The problem this site poses is one of mixed chemistry: a binder must cover exposed hydrophobic side chains while satisfying the glutamates, lysine and histidine that lie among them. The surface belongs to a PARP-type domain-containing protein from Hoylesella, and the binder is an antibody Fv.

Target sequence, possibly one domain of the protein: MKAINNKIVRARKPHHCDFCGCKIEKGAMYNLQFNKDGGDVWSNREHLECFELTSIIEFGDYDGITEQLFCEAIQDYIYKNHYDENLDDISDEWQKLNRYEASKRILQELNEAGVKHLKLSI

Starting Fv: VH: QVQLQQPGAELVKPGASVRLSCKASGYSFLLHKMYWVRQRPGQGLQSIGGISIVLGTANFNERFKTKATLTVDKSSSIAYLQLNSLTSEDSAVYYCTREGFPRSKSFLDYWGQGTLVTVSA VL: DIQMTQTTSSLSASLGDRVTISCRASQDISNYLNWYQQKPDGTVKLLIYYTNNLGSGVSSRFSGSGSGTDYSLTIKNLEQEDIATYFCQQGYKYPWTFGGGTKLEIK

Co-folded model of the target and the binder:
């Protein structure tokens, strides 16, 4: 799969992010990505934060980033970095976040740490 | 058509602060992280820091953590570098430069012309 | 920080020549190696990104190669406009670090 164009668009109605699966609210700015694979052409809609996060997380040899793959990567990051031994699970703070909120926090953490190339075991 | 416009020069006194601007045009400002790089006279290039335009969050070369602050004005498409407590060692050309696509390859595809900062009494 | 070394600080060659500029990283940088041209007036331009990809609008006279810690930039058929200083830069781990530069002069 190859992205041939990216364009910032304001949502005129609610959409869903093709990475995190969460709602893109009416009025929000998002990335409209135009893609091509063989003879097929299609578009994806992505939160700007989720799109930026895909530039840091390396998804291995997959041919495109599906919602399932993206969400597994987010979950793997959270379990590796925000495990609470007292709960034997991820921390309460992280358990309460939807995938979009989690993606934003992960992106902030990675940016502050200067991490540009993150490999996850997924 | 991509342009990063910087003022040509700034003359400042020791101990003062300065805020350098980088006006972006010809591209989607929110899609490209912005970096700042310094070049002292006769020297090589040294990273200062970078900023995610979407989040407004910055990361810094450790050497500049207390010297520099990065901000953006999304509505005007301007990135700012503030330098504090200037000394003559801060006299240099300061470049803004943006991250190119694909962002996963981590390279700097367009550069401003640089602002020459001169710190003198 | 990852140190980038360009052992040749200046290089002299003739119009039409082929030159190669070397760059070494202090650790494996997994092909995250970029090349920039700085003209005498201070203008900086991307030449090569991720070891061997040409920047937008860059002449195919420029090419890059390498892997691991050792990388090079090759310029074919030197022209007068190639008078510049050439910097390598690693994009593997922040902070981005640059080589010391190689100044190209044409006889």
């Amino acid at each position: 799969m190859k992205a041939i164009n990216n364009k910032i668009v304001r949502a005129r109605k609610p959409h869903h992010c093709d990475f995190c699966g969460c709602k893109i609210e009416k009025g929000a700015m998002y990335n409209l990505q135009f893609n091509k694979d063989g003879g097929d052409v299609w578009s994806n809609r992505e939160h700007l934060e989720c799109f930026e996060l895909t530039s840091i997380i390396e998804f291995g040899d997959y041919d495109g980033i599906t919602e399932q793959l993206f969400c597994e990567a987010i979950q793997d990051y959270i379990y590796k970095n925000h495990y609470d031994e007292n709960l034997d699970d991820i921390s309460d703070e992280w358990q309460k976040l939807n995938r979009y909120e989690a993606s934003k926090r992960i992106l902030q953490e990675l940016n502050e740490a200067g991490v540009k190339h993150l490999k996850l075991s997924i | 058509q991509v342009q990063l416009q910087q003022p040509g020069a700034e003359l400042v006194k020791p101990g003062a602060s300065v805020r350098l601007s980088c006006k972006a045009s010809g591209y989607s400002f929110l899609l490209h992280k912005m970096y700042w790089v310094r070049q002292r006279p006769g020297q090589g290039l040294q990273s200062i820091g970078g900023i995610s335009i979407v989040l407004g969050t910055a990361n810094f070369n450790e050497r500049f953590k207390t010297k520099a602050t990065l901000t953006v004005d999304k509505s005007s498409s301007i990135a700012y570098l503030q330098l504090n407590s200037l000394t003559s060692e801060d006299s240099a050309v300061y470049y803004c430069t943006r991250e190119g696509f694909p962002r996963s390859k981590s390279f700097l595809d367009y550069w401003g012309q640089g602002t020459l900062v001169t710190v003198s009494a | 920080d990852i140190q980038m070394t360009q052992t040749t600080s200046s290089l002299s060659a003739s119009l039409g020549d082929r030159v190669t500029i070397s760059c070494r990283a202090s650790q494996d940088i997994s092909n995250y190696l970029n090349w920039y041209q700085q003209k005498p007036d201070g203008t900086v331009k991307l030449l090569i990104y991720y070891t061997n990809n040409l920047g937008s609008g860059v002449s195919s006279r420029f090419s890059g190669s390498g892997s691991g810690t050792d990388y090079s930039l090759t310029i074919k058929n030197l022209e007068q406009e190639d008078i510049a200083t050439y910097f390598c830069q690693q994009g593997y781990k922040y902070p981005w670090t640059f080589g010391g530069g190689t100044k190209l002069e044409i006889k």

Numbering runs sequentially along each chain. Binder residues carry HC or LC for heavy or light chain, and unprefixed residues are the target's. All structures and binding effects here are model predictions, so experiments might tell a different story.

At the outset, HC CDR1 lies against Ile8 and Phe51, while HC CDR2 meets the helical residues Leu48, Glu52 and Leu107. HC CDR3 reaches Phe51 and Ser55 and joins the light chain around Lys116 and His117. Each round mutates the best design so far, the incumbent, and is judged against it.

Round 1 makes HC K33Y, and predicted affinity rises. The CDR1 lysine sits near the like charge of Lys116, whereas tyrosine packs against Glu52 and Asn111 and hydrogen-bonds to both. HC Tyr35 also gains a bond to Lys116. The benefit plausibly comes from filling this polar space with a side chain that engages its walls. This becomes the incumbent.

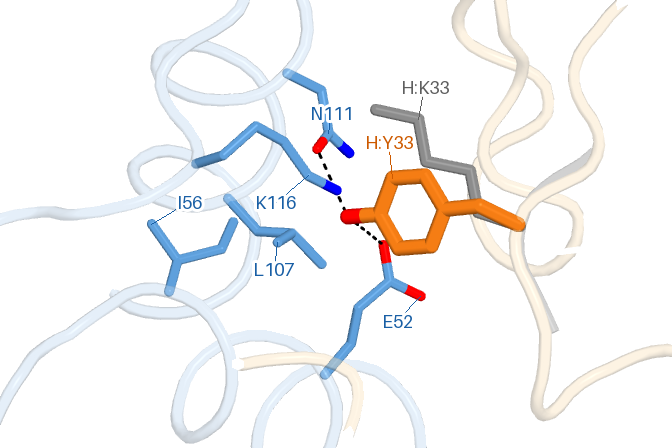
HC K33Y near Glu52, Asn111 and Lys116, with the old side chain gray, the new one orange and target residues blue. The close-ups each come from a single predicted structure, whose polar contacts are dashed; the text goes by what most predictions agree on, which may be fewer bonds.

In round 2, HC L30R+N59G+F101V is far inferior by the score. HC Arg30 only grazes Ile8, where leucine packs. Glycine gives up the bonds from HC Asn59 to the backbone of Asn111 and Glu112, and valine loses the ring's contact with Phe51. The pose shifts, and with three contacts eroded together, no single mutation can be blamed.

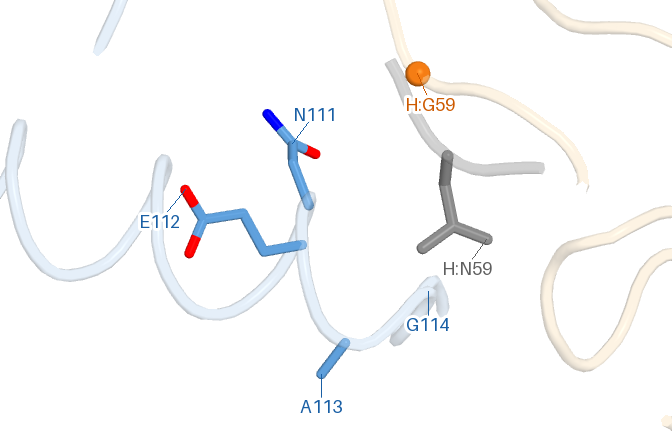
HC N59G beside Asn111, Glu112 and Gly114.

Round 3 pairs HC E99L+LC Y94L, and predicted affinity falls sharply. LC Leu94, in CDR3, keeps the contact with Gly114 and adds Lys116, but HC Leu99 abandons the salt bridge to that lysine. Leaving an enclosed positive charge without its partner is the likelier cost.

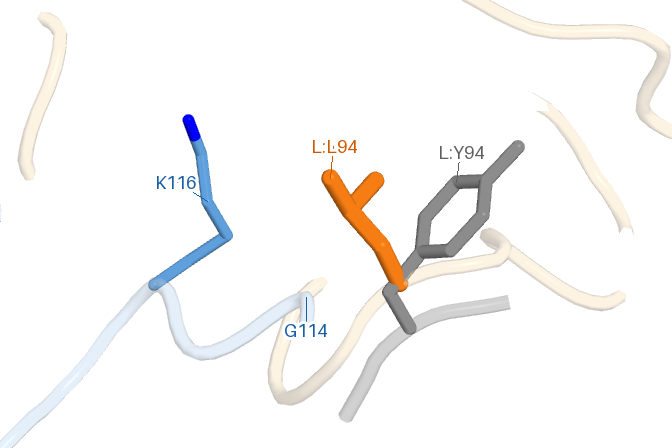
LC Y94L with Gly114 and Lys116.

HC R103Y, in round 4, is much less likely to bind, by the model. Tyrosine still rests on Phe51 and Ser55, but loses the arginine's hydrogen bonds to Ser55 and the Phe51 backbone. Neighboring HC Phe101 and HC Ser104 lose packing too. This CDR3 position appears to need a long, flexible hydrogen-bond donor.

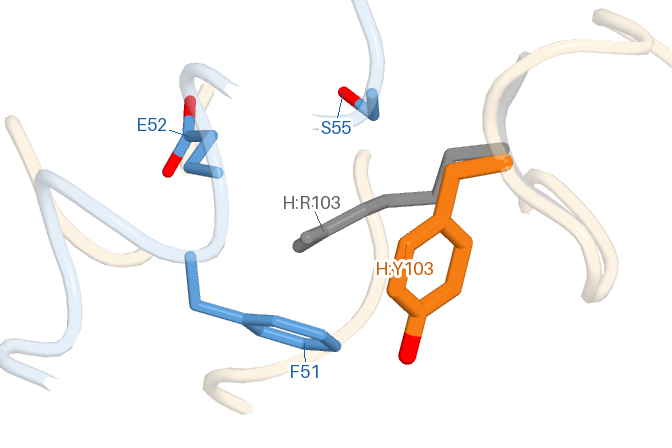
HC R103Y against Phe51, Glu52 and Ser55.

Round 5 combines HC P102D+LC Y94L and is computed to be favorable. LC Leu94 again packs on Gly114 and Lys116, while neither proline nor aspartate at HC 102 touches the target steadily. Hydrogen bonds rearrange, with HC Thr57 switching from Asn111 to Gln108 and HC Tyr35 releasing Lys116. Credit cannot be divided, but the leucine's presence here strengthens the case against HC E99L in round 3. Both mutations are carried forward.

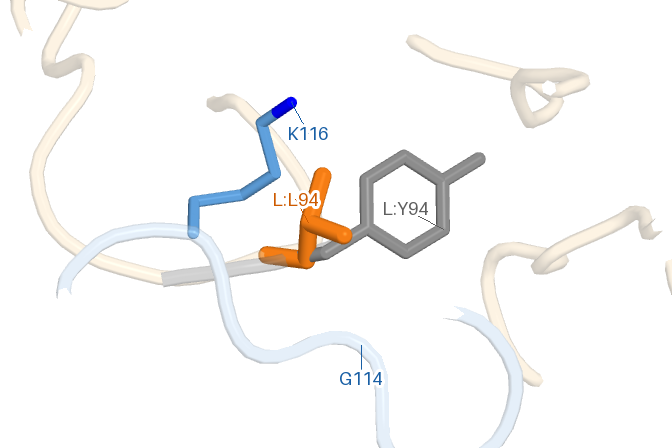
LC Y94L next to Gly114 and Lys116.

With HC L55I+LC L94G in round 6, predicted affinity is lower. The CDR2 isoleucine preserves the packing on Leu107 and Gln108. Glycine makes a backbone hydrogen bond with Gly114 but has no side chain to lay against Lys116, which may be the more important change.

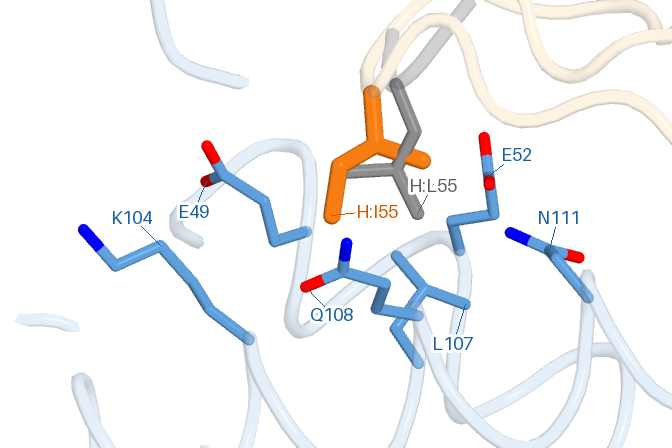
HC L55I near Leu107, Gln108 and Asn111.

Round 7, HC S106H, leaves predicted affinity essentially unchanged. Serine only brushes Lys116 and His117, whereas histidine packs on Ser55 and Lys116 and bonds to the backbone of both. These added contacts do not explain the flat result, and the incumbent stays.

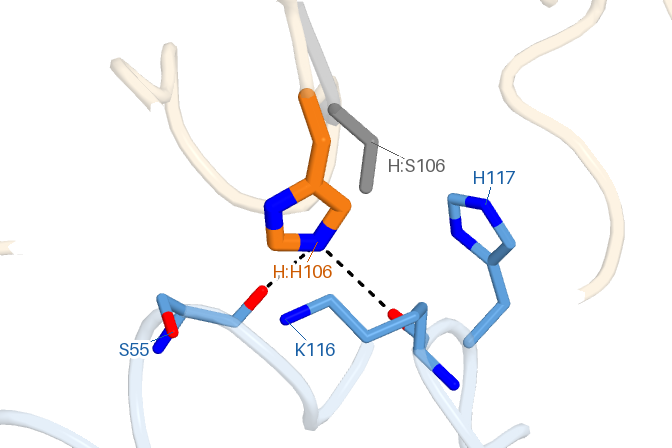
HC S106H among Ser55, Lys116 and His117.

Round 8 introduces HC Y35K+LC Y92N+LC L94Y, which is inferior by the score. LC Asn92 gains hydrogen bonds to His117, which the tyrosine scarcely touches. However, HC Lys35 brings positive charge close to Lys116, and restoring LC Tyr94 removes packing on that same residue. Either could outweigh the new bonds.

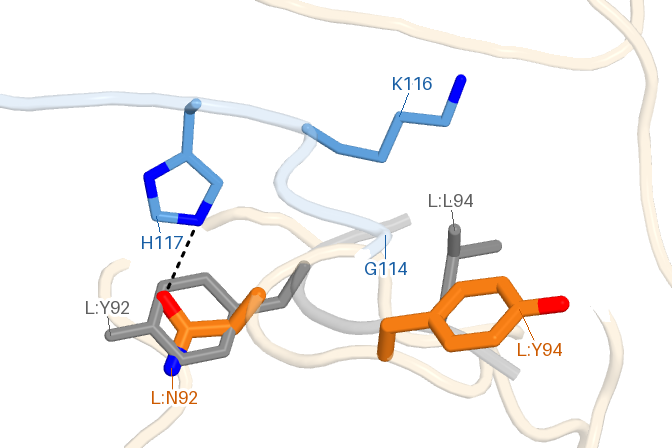
LC L94Y and LC Y92N with Gly114, Lys116 and His117.

For HC S52F+HC F101Y+LC G91H in round 9, predicted affinity drops steeply. The model cannot place this Fv reliably, so there are no new contacts to read. In the incumbent, HC Ser52 bonds to Glu52, HC Phe101 packs on Phe51 and Ser55, and the LC Gly91 backbone bonds to His117. All three side chains grow, so crowding is a reasonable guess.

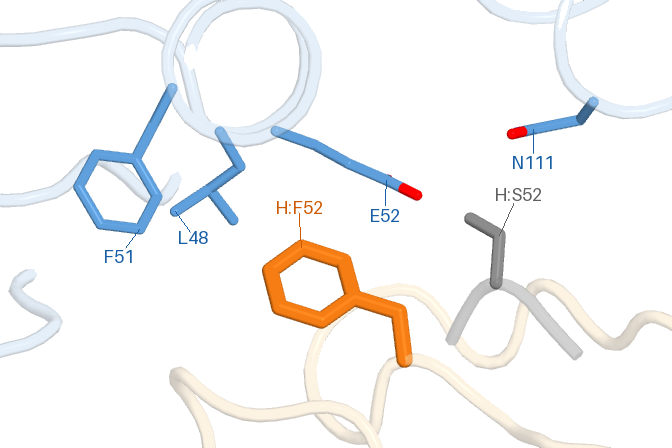
HC S52F near Leu48, Phe51, Glu52 and Asn111.

HC Y35N is computed to be about neutral in round 10. The incumbent's tyrosine is only just in touch with Lys116, and asparagine makes no lasting contact, so there seems little to lose. The tyrosine is retained.

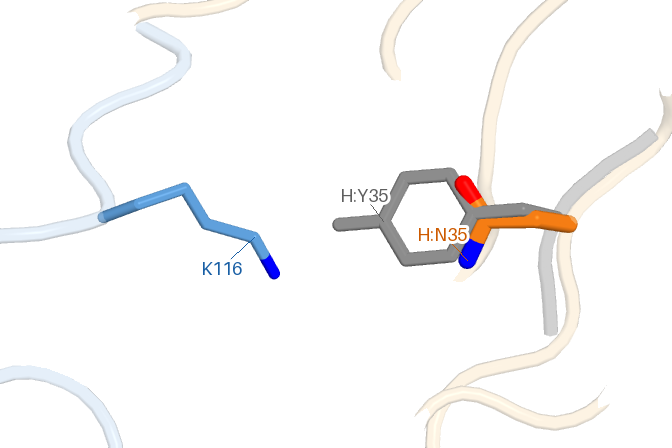
HC Y35N beside Lys116.

Round 11 tests HC Y33R, and the score is about level. Arginine gives up the contacts with Asn111 but forms a salt bridge with Glu52, bonds to Ser55 and packs on Ile56. It sits near Lys116, as the original lysine does, so positive charge here is apparently tolerable when the side chain engages Glu52 well. HC Tyr33 stays.

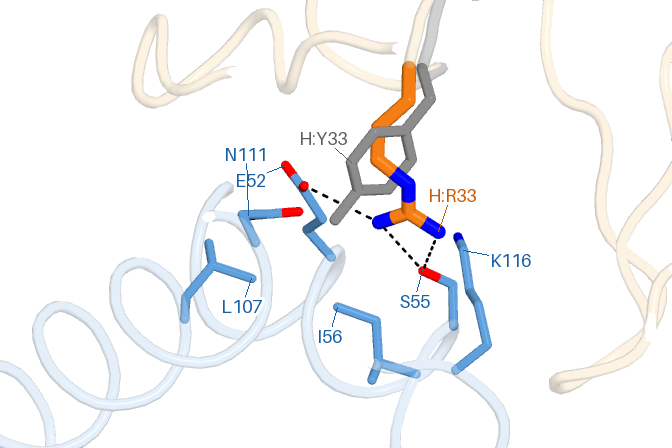
HC Y33R among Glu52, Ser55, Ile56 and Lys116.

Predicted affinity also holds steady with LC L94I in round 12. Isoleucine covers Gly114 and Lys116 just as leucine does, suggesting that aliphatic bulk matters more than where it branches. The incumbent is kept.

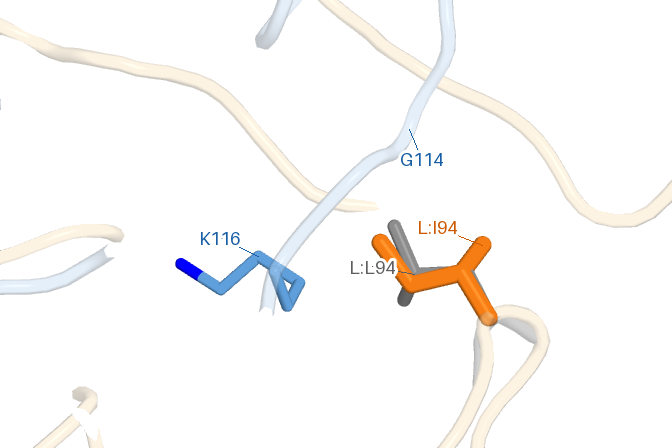
LC L94I against Gly114 and Lys116.

Round 13 brings HC Y33N+HC S106K+LC Y92V, and the design is less likely to bind, by the model. The short HC Asn33 still bonds to Glu52 but loses the ring's packing and its reach to Asn111. HC Lys106 gains contact with Ser55 while placing like charge near Lys116. LC Val92 remains marginal to His117, though neighboring LC Gly91 loses its bond there. Several causes are plausible.

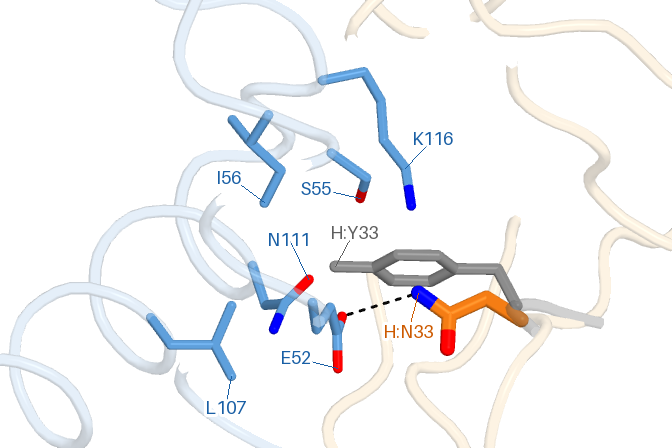
HC Y33N near Glu52, Asn111 and Lys116.

In round 14, HC L55I alone makes no appreciable difference to predicted affinity and is not adopted. Isoleucine keeps Leu107 and Gln108 and adds Asn111. This points to LC L94G as the liability in round 6.

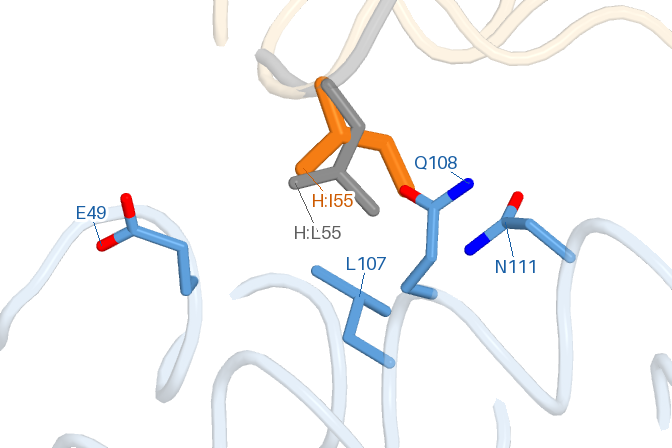
HC L55I with Leu107, Gln108 and Asn111.

HC L31D+F101L is computed to be unfavorable in round 15. HC Leu31 spans Ile8, Asn31 and Phe51, whereas aspartate hardly reaches Ile8, and HC Leu101 loses both Phe51 and Ser55. The pose shifts. Both mutations uncover Phe51, and a carboxylate is presumably a poor match for this hydrophobic patch.

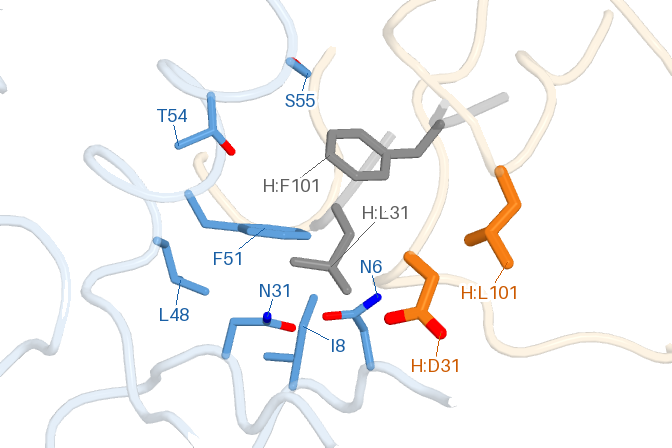
HC L31D and HC F101L around Ile8, Asn31, Phe51 and Ser55.

Round 16 makes HC L31T+S52R+S106G, and predicted affinity is much lower. HC Thr31 retains only Ile8, and HC Gly106 loses an already slight contact. HC Arg52 turns the serine's hydrogen bond to Glu52 into a salt bridge, but the pose moves and HC Tyr33 lets go of Asn111. Reduced cover on Phe51 or excess bulk at HC 52 could be responsible.

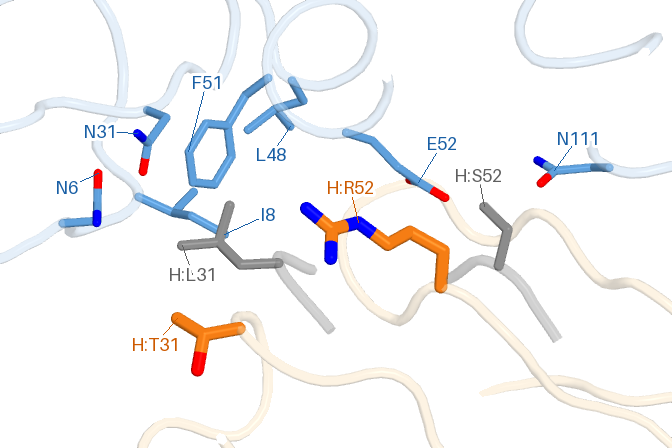
HC L31T and HC S52R near Ile8, Phe51 and Glu52.

In round 17, HC S28P+V54L+F101H is superior by the score. Proline keeps the contact with Ile8, leucine those with Leu48 and Glu49, and histidine holds Phe51 while releasing Ser55. HC Tyr35 regains its bond to Lys116, and HC Asn59 bonds to the Asn111 backbone. Proline may stiffen CDR1 and leucine may fit more snugly, but the contacts do not single out a cause. All three are kept.

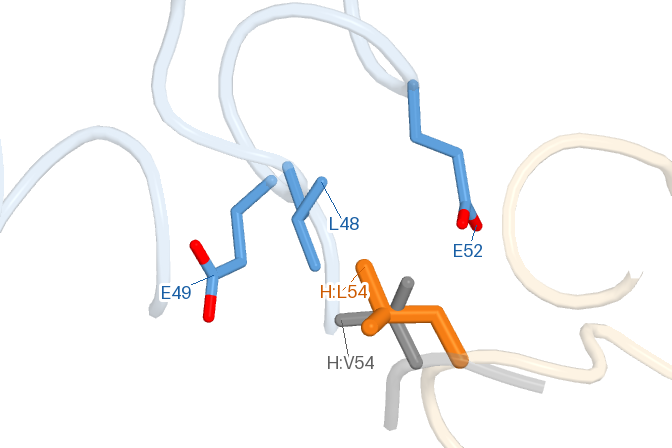
HC V54L against Leu48, Glu49 and Glu52.

That incumbent is the best design of the run, carrying HC S28P+K33Y+V54L+F101H+P102D and LC Y94L. Its predicted affinity is far higher than that of the starting Fv, and its interface is modelled with confidence.

Final Fv: VH: QVQLQQPGAELVKPGASVRLSCKASGYPFLLHYMYWVRQRPGQGLQSIGGISILLGTANFNERFKTKATLTVDKSSSIAYLQLNSLTSEDSAVYYCTREGHDRSKSFLDYWGQGTLVTVSA VL: DIQMTQTTSSLSASLGDRVTISCRASQDISNYLNWYQQKPDGTVKLLIYYTNNLGSGVSSRFSGSGSGTDYSLTIKNLEQEDIATYFCQQGYKLPWTFGGGTKLEIK

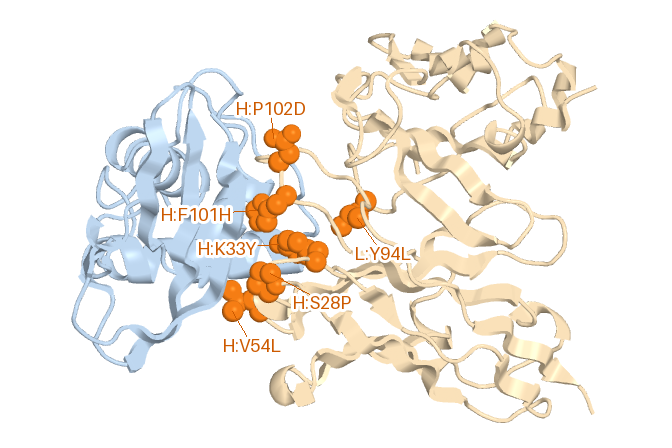
The whole final complex, with the target pale blue, the binder pale orange and side chains that differ from the start as orange spheres.

On this target, the predictions favor nonpolar cover for Ile8 and Phe51, supplied by leucines at HC 30 and 31 and a ring, histidine or phenylalanine, at HC 101. Aliphatic residues at HC 54 and 55 suit the helical surfaces at Leu48 and Leu107. Glu52 is best met by a small donor at HC 52 and a large polar side chain at HC 33, where tyrosine and arginine do about equally well. HC Asn59 secures the Asn111 backbone, and HC 103 favors arginine, which in the final model bonds to the Gly60 and Asp63 backbone.

Lys116 appears to want both a countercharge, HC Glu99, and packing from LC Trp96 and a leucine or isoleucine at LC 94. Beside it, His117 is held by LC Tyr32 and the backbones of LC Gly91 and HC Ser104. Though the evidence comes mostly from combined mutations, the predictions argue against uncovering Phe51, removing the salt bridge, placing lysines near Lys116, or adding bulk at HC 52 and LC 91.